Researcher: The target is a putative bacterial transcriptional regulator: MNHPKGRWRAEMPKRRDTVEQDNDDKPVAAERLIFAKNFRKARIAAKLSQRDVRDKTGFAQSWVSEIETGKMAITIDNMAKLAHCVDVPLWQLLVPS

The starting design is a 73-residue minibinder: SSGLSDEELDDFFLRLFRAMPLVYLRIKRIAEAASGGSGSSSAKKIIRIAKKGMNAIEKAALKALKELKKANQ

Folding the sequences together gives this model.
């Protein structure tokens, strides 16, 4: 069991060659929570399900779900892809509520 | 290479992107105060210009980030 397959392979957030990168890393939780909350709102406003995001971007639905809870670190490149999917510039998704 | 890792570059640019909404909101409030309120056509025009400027800065910043990460390869 390991991978969702589709037209487009979803890239899971990278694991570094060393293990501590995933747990000791920045960005800080506040940025992740701000993005997660705003992306969820923008996705719903765009009338997209998490599976629709998977179909448009190739990201696994479970990964999208975890991003929306703020549980996972996310690179800016992947934030930008999600922002493009919902048609909102990334800077707007980082406005604190 | 740049001397900053991909992760350090992400952290730096995330802080930049976090600051951009605050700049935008300041411009918006100034435009509304200077133009007779939030509904005025002058304020709406200035706000549209500011949004276009923020979008352009974001585009340039993302391109610069990608170029800096390439230098680390």

How does it sit?

Modeller: Two helices cover a largely hydrophobic surface. Binder Leu14, Phe17 and Leu65 gather around target Ile76, while binder Met20, Pro21, Tyr24, Met54, Asn55 and Glu58 surround target Trp91. All structures and outcomes here are computed, with no experimental measurement behind them.

Researcher: What does the binder mutation p.Met20Ser do? The methionine lies against the target's Trp91.

Modeller: It comes out far behind in the prediction, with no reliable placement. Serine may be too small and polar to cover the indole ring.

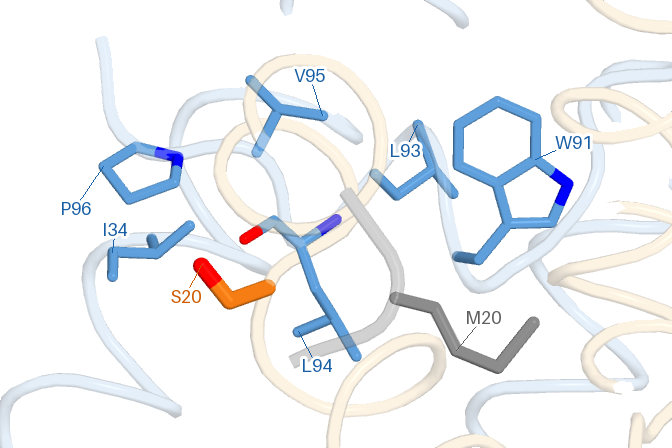
p.Met20Ser overlaid on the baseline pose near target Trp91, with the old side chain gray, the new orange and target residues blue. Each close-up shows one of several predicted models, with close polar atoms joined by dashes; the description keeps to bonds found in a majority of the models.

Researcher: And p.Glu58Val? The glutamate contacts target Pro89, Leu90 and Trp91, hydrogen bonding to the backbone of the latter two.

Modeller: It underperforms badly in silico, leaving the binding mode uncertain. Valine cannot make those hydrogen bonds, which probably matter in this particular sequence.

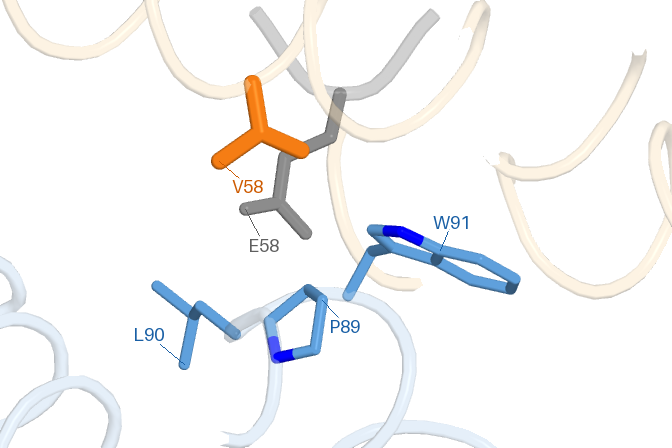
p.Glu58Val beside target Pro89, Leu90 and Trp91.

Researcher: What about p.Phe17Met, p.Met54Arg and p.Asn55Ile together?

Modeller: The phenylalanine touches target Ile76 and Leu90, the methionine meets target Trp91, and the asparagine hydrogen bonds to that tryptophan. This is a much poorer predicted binder, without a dependable pose. Both hydrophobic patches may suffer, but no mutation can be singled out.

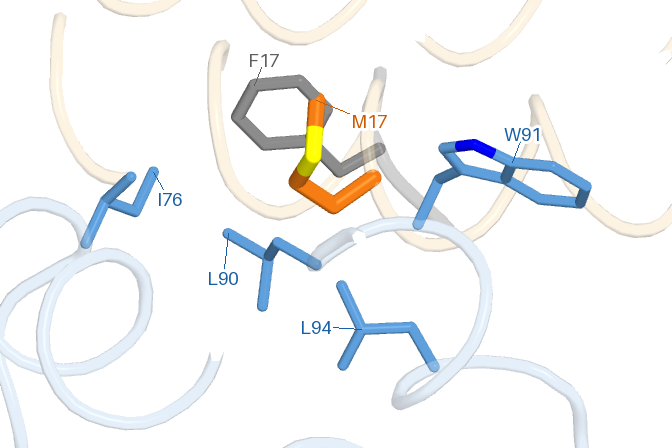
p.Phe17Met overlaid on the baseline pose, with target Ile76, Leu90 and Leu94.

Researcher: Binder Leu62 rests on target Ala80. How does p.Leu62Val fare?

Modeller: It comes out behind in the prediction. The shorter valine seems unable to reach the target, although binder Leu14 picks up target Val28.

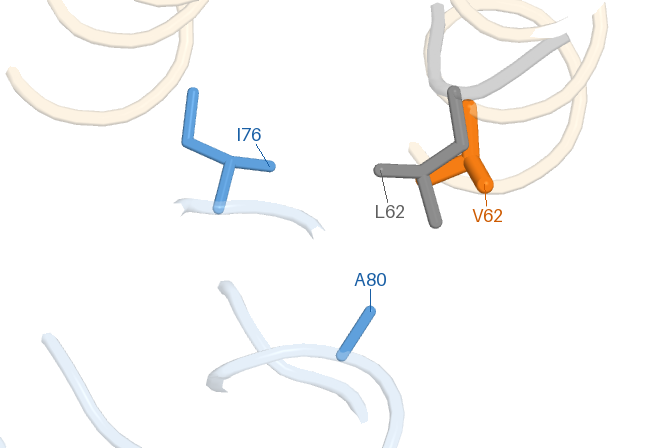
p.Leu62Val with target Ile76 and Ala80.

Researcher: Take p.Glu7Ile, p.Asp11Trp and p.Glu58Ile. The first two sites graze target Lys26, and the third bonds to the backbone of target Leu90 and Trp91.

Modeller: The set is predicted to destabilize the complex greatly, and no clear arrangement emerges. Losing those hydrogen bonds may contribute.

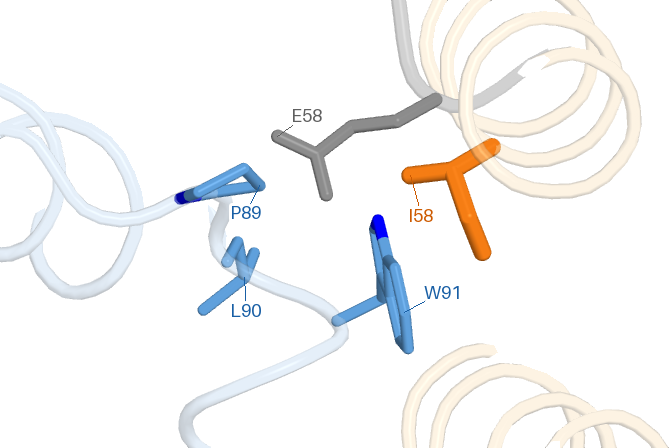
p.Glu58Ile near target Pro89, Leu90 and Trp91.

Researcher: And p.Phe13Trp, p.Met20Tyr and p.Asn55Val?

Modeller: The phenylalanine brushes target Ile76, while the methionine and asparagine engage target Trp91. The variant falls far behind in the prediction and cannot be placed with confidence. Crowding and a lost hydrogen bond are both plausible causes.

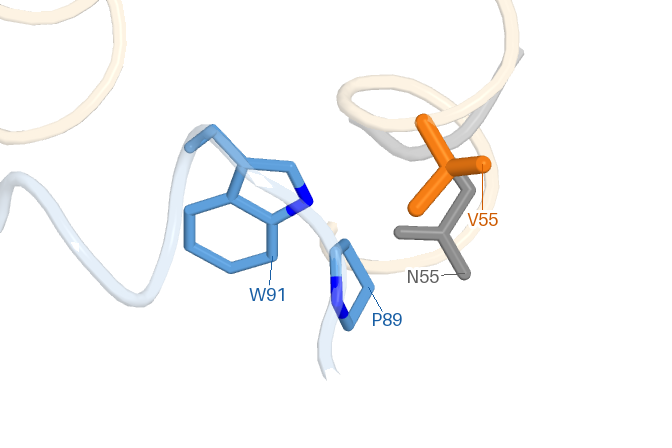
p.Asn55Val overlaid on the baseline pose beside target Pro89 and Trp91.

Researcher: What of p.Met20Glu, p.Tyr24Arg and p.Leu65Val? The first two sites flank target Trp91, and the leucine meets target Ile76.

Modeller: They give a far poorer predicted binder with no trustworthy pose. Charged side chains probably make unsuitable neighbours for the indole.

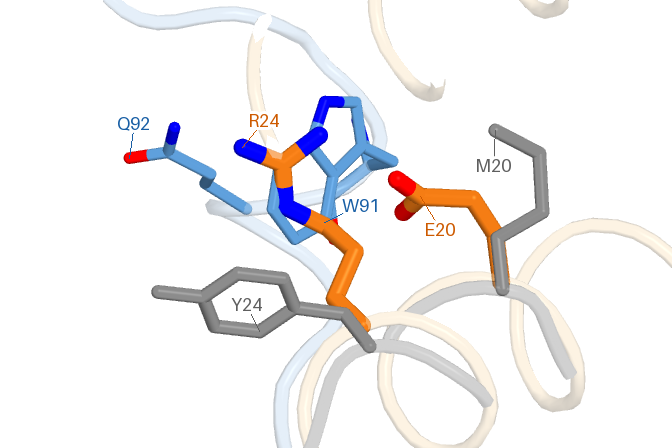
p.Tyr24Arg and p.Met20Glu overlaid on the baseline pose near target Trp91 and Gln92.

Researcher: How about p.Glu7His, p.Asn55Phe and p.Lys66His?

Modeller: The glutamate and lysine skim target Lys26 and Asp77 respectively; the asparagine touches target Pro89 and bonds to target Trp91. The combination underperforms in silico. Neither histidine holds a contact, and phenylalanine keeps the proline contact without the hydrogen bond, a possible cause.

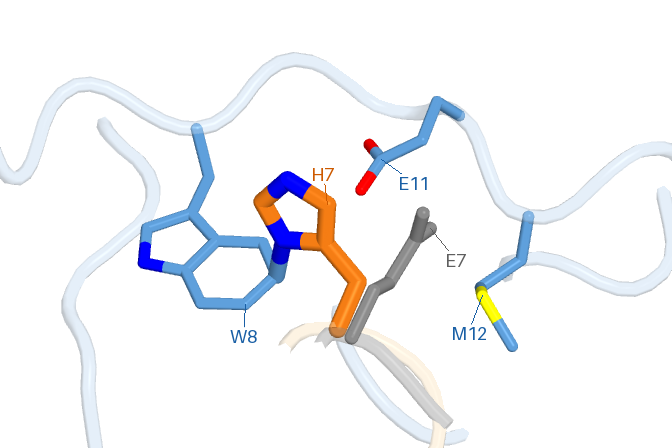
p.Glu7His with target Trp8, Glu11 and Met12, the baseline overlaid on the variant's pose.

Researcher: And p.Glu58Phe, replacing the glutamate that lies along target Pro89, Leu90 and Trp91?

Modeller: It is predicted to destabilize the complex. The ring meets only target Trp91, and the binder shifts. New contacts along its first helix apparently fail to offset the lost backbone bonds and the packing lost at binder Met20 and Leu62.

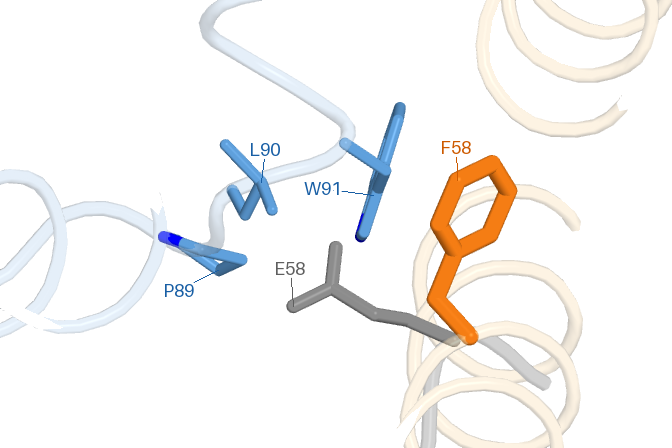
p.Glu58Phe alongside target Pro89, Leu90 and Trp91.

Researcher: Binder Arg18 forms a salt bridge with target Glu31. What happens with p.Arg18Gly?

Modeller: It outperforms the starting design in silico and becomes the baseline. Glycine only grazes target Glu31 and Leu94, so the contacts don't explain the gain. Removing bulk might let the helix settle more comfortably.

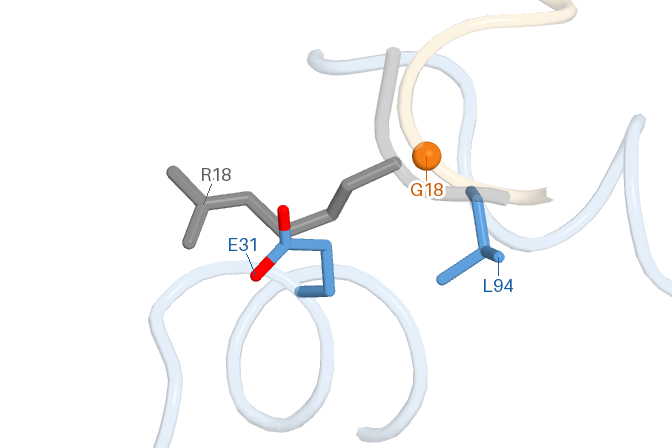
p.Arg18Gly with target Glu31 and Leu94.

Researcher: Binder Pro21 now sits against target Leu94 and Val95. What does p.Pro21Arg do?

Modeller: The result is a poorer predicted binder. Arginine reaches target Val95 and Pro96 but leaves the leucine, suggesting that a long, charged chain fits this nonpolar spot awkwardly.

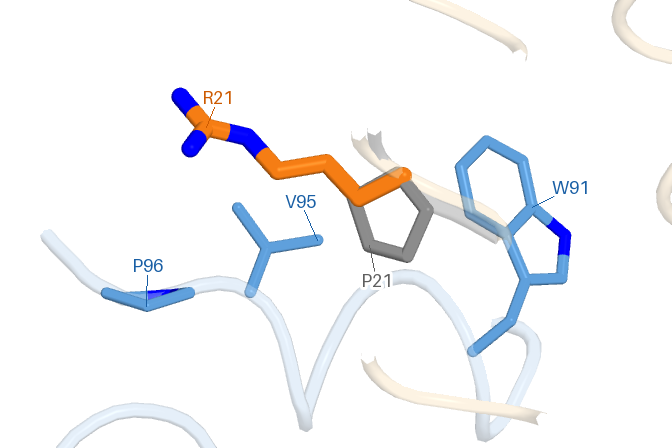
p.Pro21Arg near target Trp91, Val95 and Pro96, the baseline overlaid on the variant's pose.

Researcher: Consider p.Gly18Arg, p.Pro21Tyr and p.Lys69Arg.

Modeller: The glycine scarcely touches the target, the proline meets target Leu94 and Val95, and the lysine pairs with target Asp77. This variant comes out behind in the prediction. Binder Arg18 does not regain its salt bridge, and the tyrosine lies on target Trp91 and Val95. Binder Arg69 keeps the ion pair but approaches target Arg16, so repulsion or added bulk could be responsible.

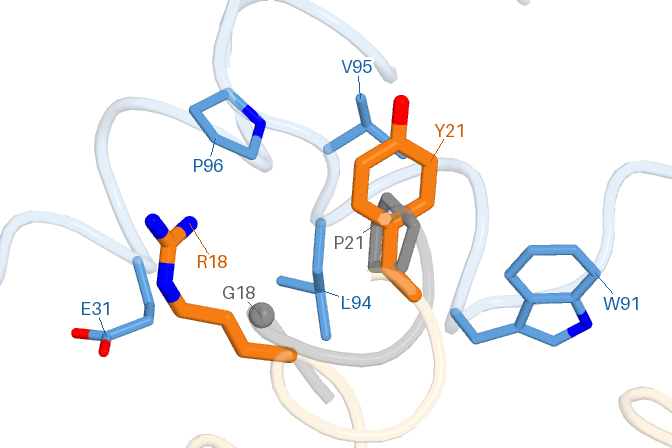
p.Pro21Tyr and p.Gly18Arg with target Glu31, Trp91, Leu94 and Val95.

Researcher: And p.Glu58Arg, where the glutamate bonds to the backbone of target Leu90 and Trp91?

Modeller: It underperforms severely in silico, with no convincing placement. Arginine donates hydrogen bonds, so it presumably cannot replace an acceptor facing backbone amides.

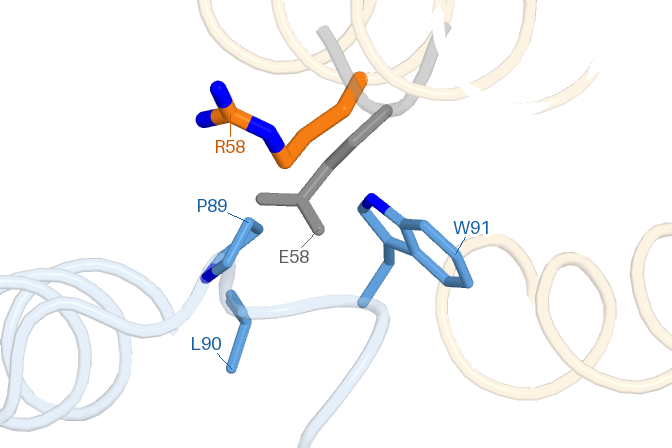
p.Glu58Arg beside target Pro89, Leu90 and Trp91.

Researcher: What about p.Pro21Ala, p.Glu58Val and p.Ala71Leu? The proline touches target Leu94 and Val95, the glutamate makes those backbone bonds, and binder Ala71 has no lasting contact.

Modeller: Together they come out ahead in the prediction, and all three join the baseline. Alanine keeps the proline's partners, valine meets target Trp91, and leucine stays off the interface. Binder Asp11, Leu22 and Leu25 gain target Val28, Pro96 and Val95 respectively, while binder Met20 and Leu62 lose their packing. Since p.Glu58Val alone fares so poorly in the starting design, context evidently matters. Replacing proline may relax the first helix and make the backbone bonds dispensable, though no variant isolates that.

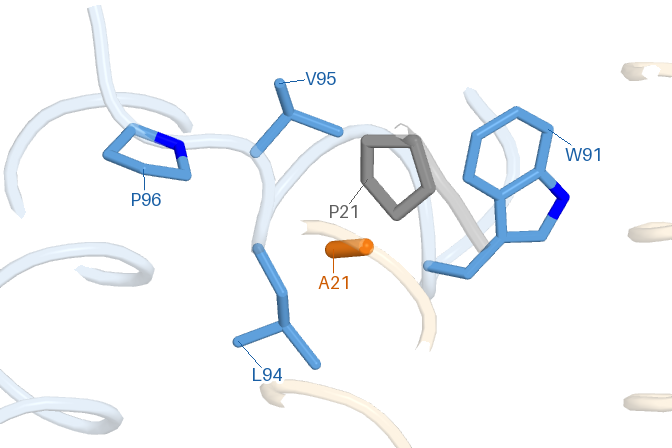
p.Pro21Ala with target Trp91, Leu94, Val95 and Pro96.

Researcher: How do p.Ala21Met, p.Val58Tyr and p.Leu65Trp fare?

Modeller: The alanine touches target Leu94 and Val95, the valine target Trp91, and the leucine target Ile76. The mutations are predicted to destabilize the complex strongly. The larger residues add contacts, including target Gln92, Leu90 and Asp77, but the binder moves and its Asp11 and Leu25 lose their partners. The bulk may pry it out of position.

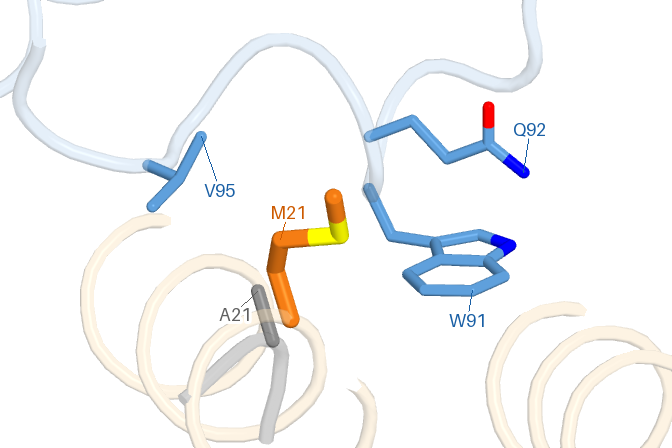
p.Ala21Met near target Trp91, Gln92 and Val95, the baseline overlaid on the variant's pose.

Researcher: And p.Glu7Ile, p.Phe17Tyr and p.Lys51Gly? The glutamate has no stable partner, the phenylalanine meets target Ile76 and Leu90, and the lysine lies against target Trp91.

Modeller: That is a much poorer predicted binder. Isoleucine stays unengaged, tyrosine adds target Leu94, and glycine hardly reaches the tryptophan. Burying a hydroxyl or uncovering the indole could be the cost.

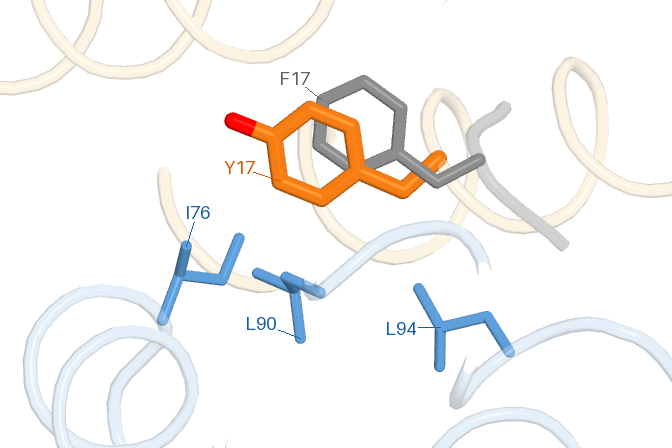
p.Phe17Tyr among target Ile76, Leu90 and Leu94.

Researcher: What of p.Leu14Phe, p.Leu22Ile and p.Leu62Phe?

Modeller: Binder Leu14 nestles among target Val28, Glu31, Ile76, Met79 and Leu94; the other leucines touch target Pro96 and graze target Ile76 respectively. The variant lands far behind in the prediction. Binder Phe14 trades target Val28 for Arg32, isoleucine keeps its partner, and binder Phe62 meets target Ile76 and Leu90. The rings may overfill the site.

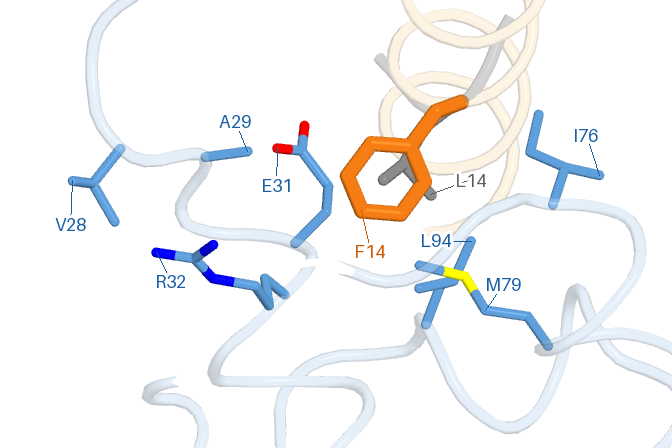
p.Leu14Phe with target Val28, Glu31, Arg32, Ile76, Met79 and Leu94.

Researcher: And p.Phe17Trp alone, where the phenylalanine rests on target Ile76 and Leu90?

Modeller: It underperforms heavily in silico. Tryptophan has the same partners, so the contacts offer no explanation, though its larger ring may fit less well.

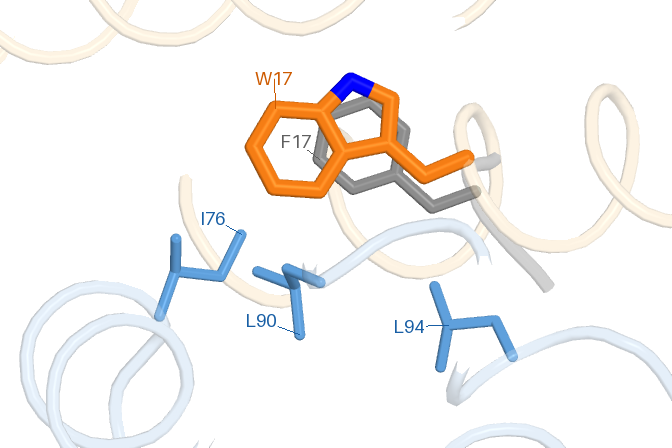
p.Phe17Trp beside target Ile76, Leu90 and Leu94.

Researcher: How about p.Ala21Ser, p.Leu25Glu and p.Met54Leu? The first two sites share target Val95, and the methionine touches target Trp91.

Modeller: They are predicted to destabilize the complex markedly. Those contacts persist, and serine hydrogen bonds to the backbone of target Leu94. Polar groups beside the valine may cost more in desolvation than that bond repays.

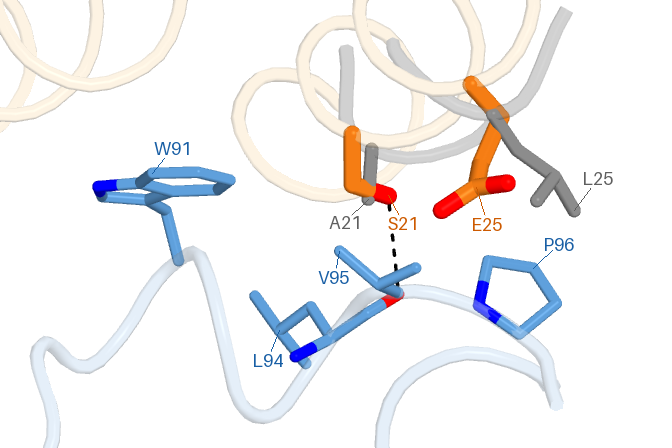
p.Ala21Ser and p.Leu25Glu with target Trp91, Leu94, Val95 and Pro96.

Researcher: Which design is best overall?

Modeller: The one carrying p.Arg18Gly, p.Pro21Ala, p.Glu58Val and p.Ala71Leu. It is a far better predicted binder than the start, with a confidently modelled interface. Its sequence is: SSGLSDEELDDFFLRLFGAMALVYLRIKRIAEAASGGSGSSSAKKIIRIAKKGMNAIVKAALKALKELKKLNQ

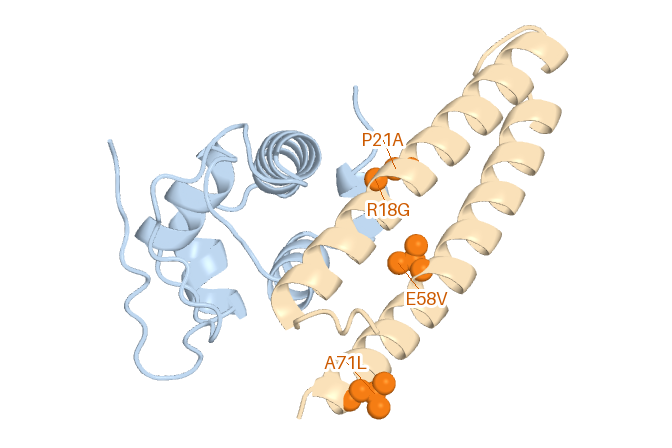
The whole final complex, with the target pale blue, the binder pale orange and side chains that differ from the start as orange spheres.

Researcher: So what does this target want from a binder?

Modeller: The predictions favor closely fitted hydrophobic coverage. Around target Ile76, that means leucine at binder positions 14 and 65 and phenylalanine at 17. Target Trp91 is enclosed by binder Tyr24, Lys51, Met54 and Val58, with a hydrogen bond from binder Asn55. Near target Leu94, Val95 and Pro96, the favored pattern is small residues at binder positions 18 and 21, with leucines at 22 and 25.

The predictions disfavor tryptophan at binder position 17 and arginine at 21. Judging from combined mutations, they also discourage larger rings at 14 and 65 and new charges at 20, 24 and 25. At binder position 58, they favor keeping a glutamate to bond with the target backbone, except in the combination where valine accompanies alanine at 21 and the first helix packs more widely.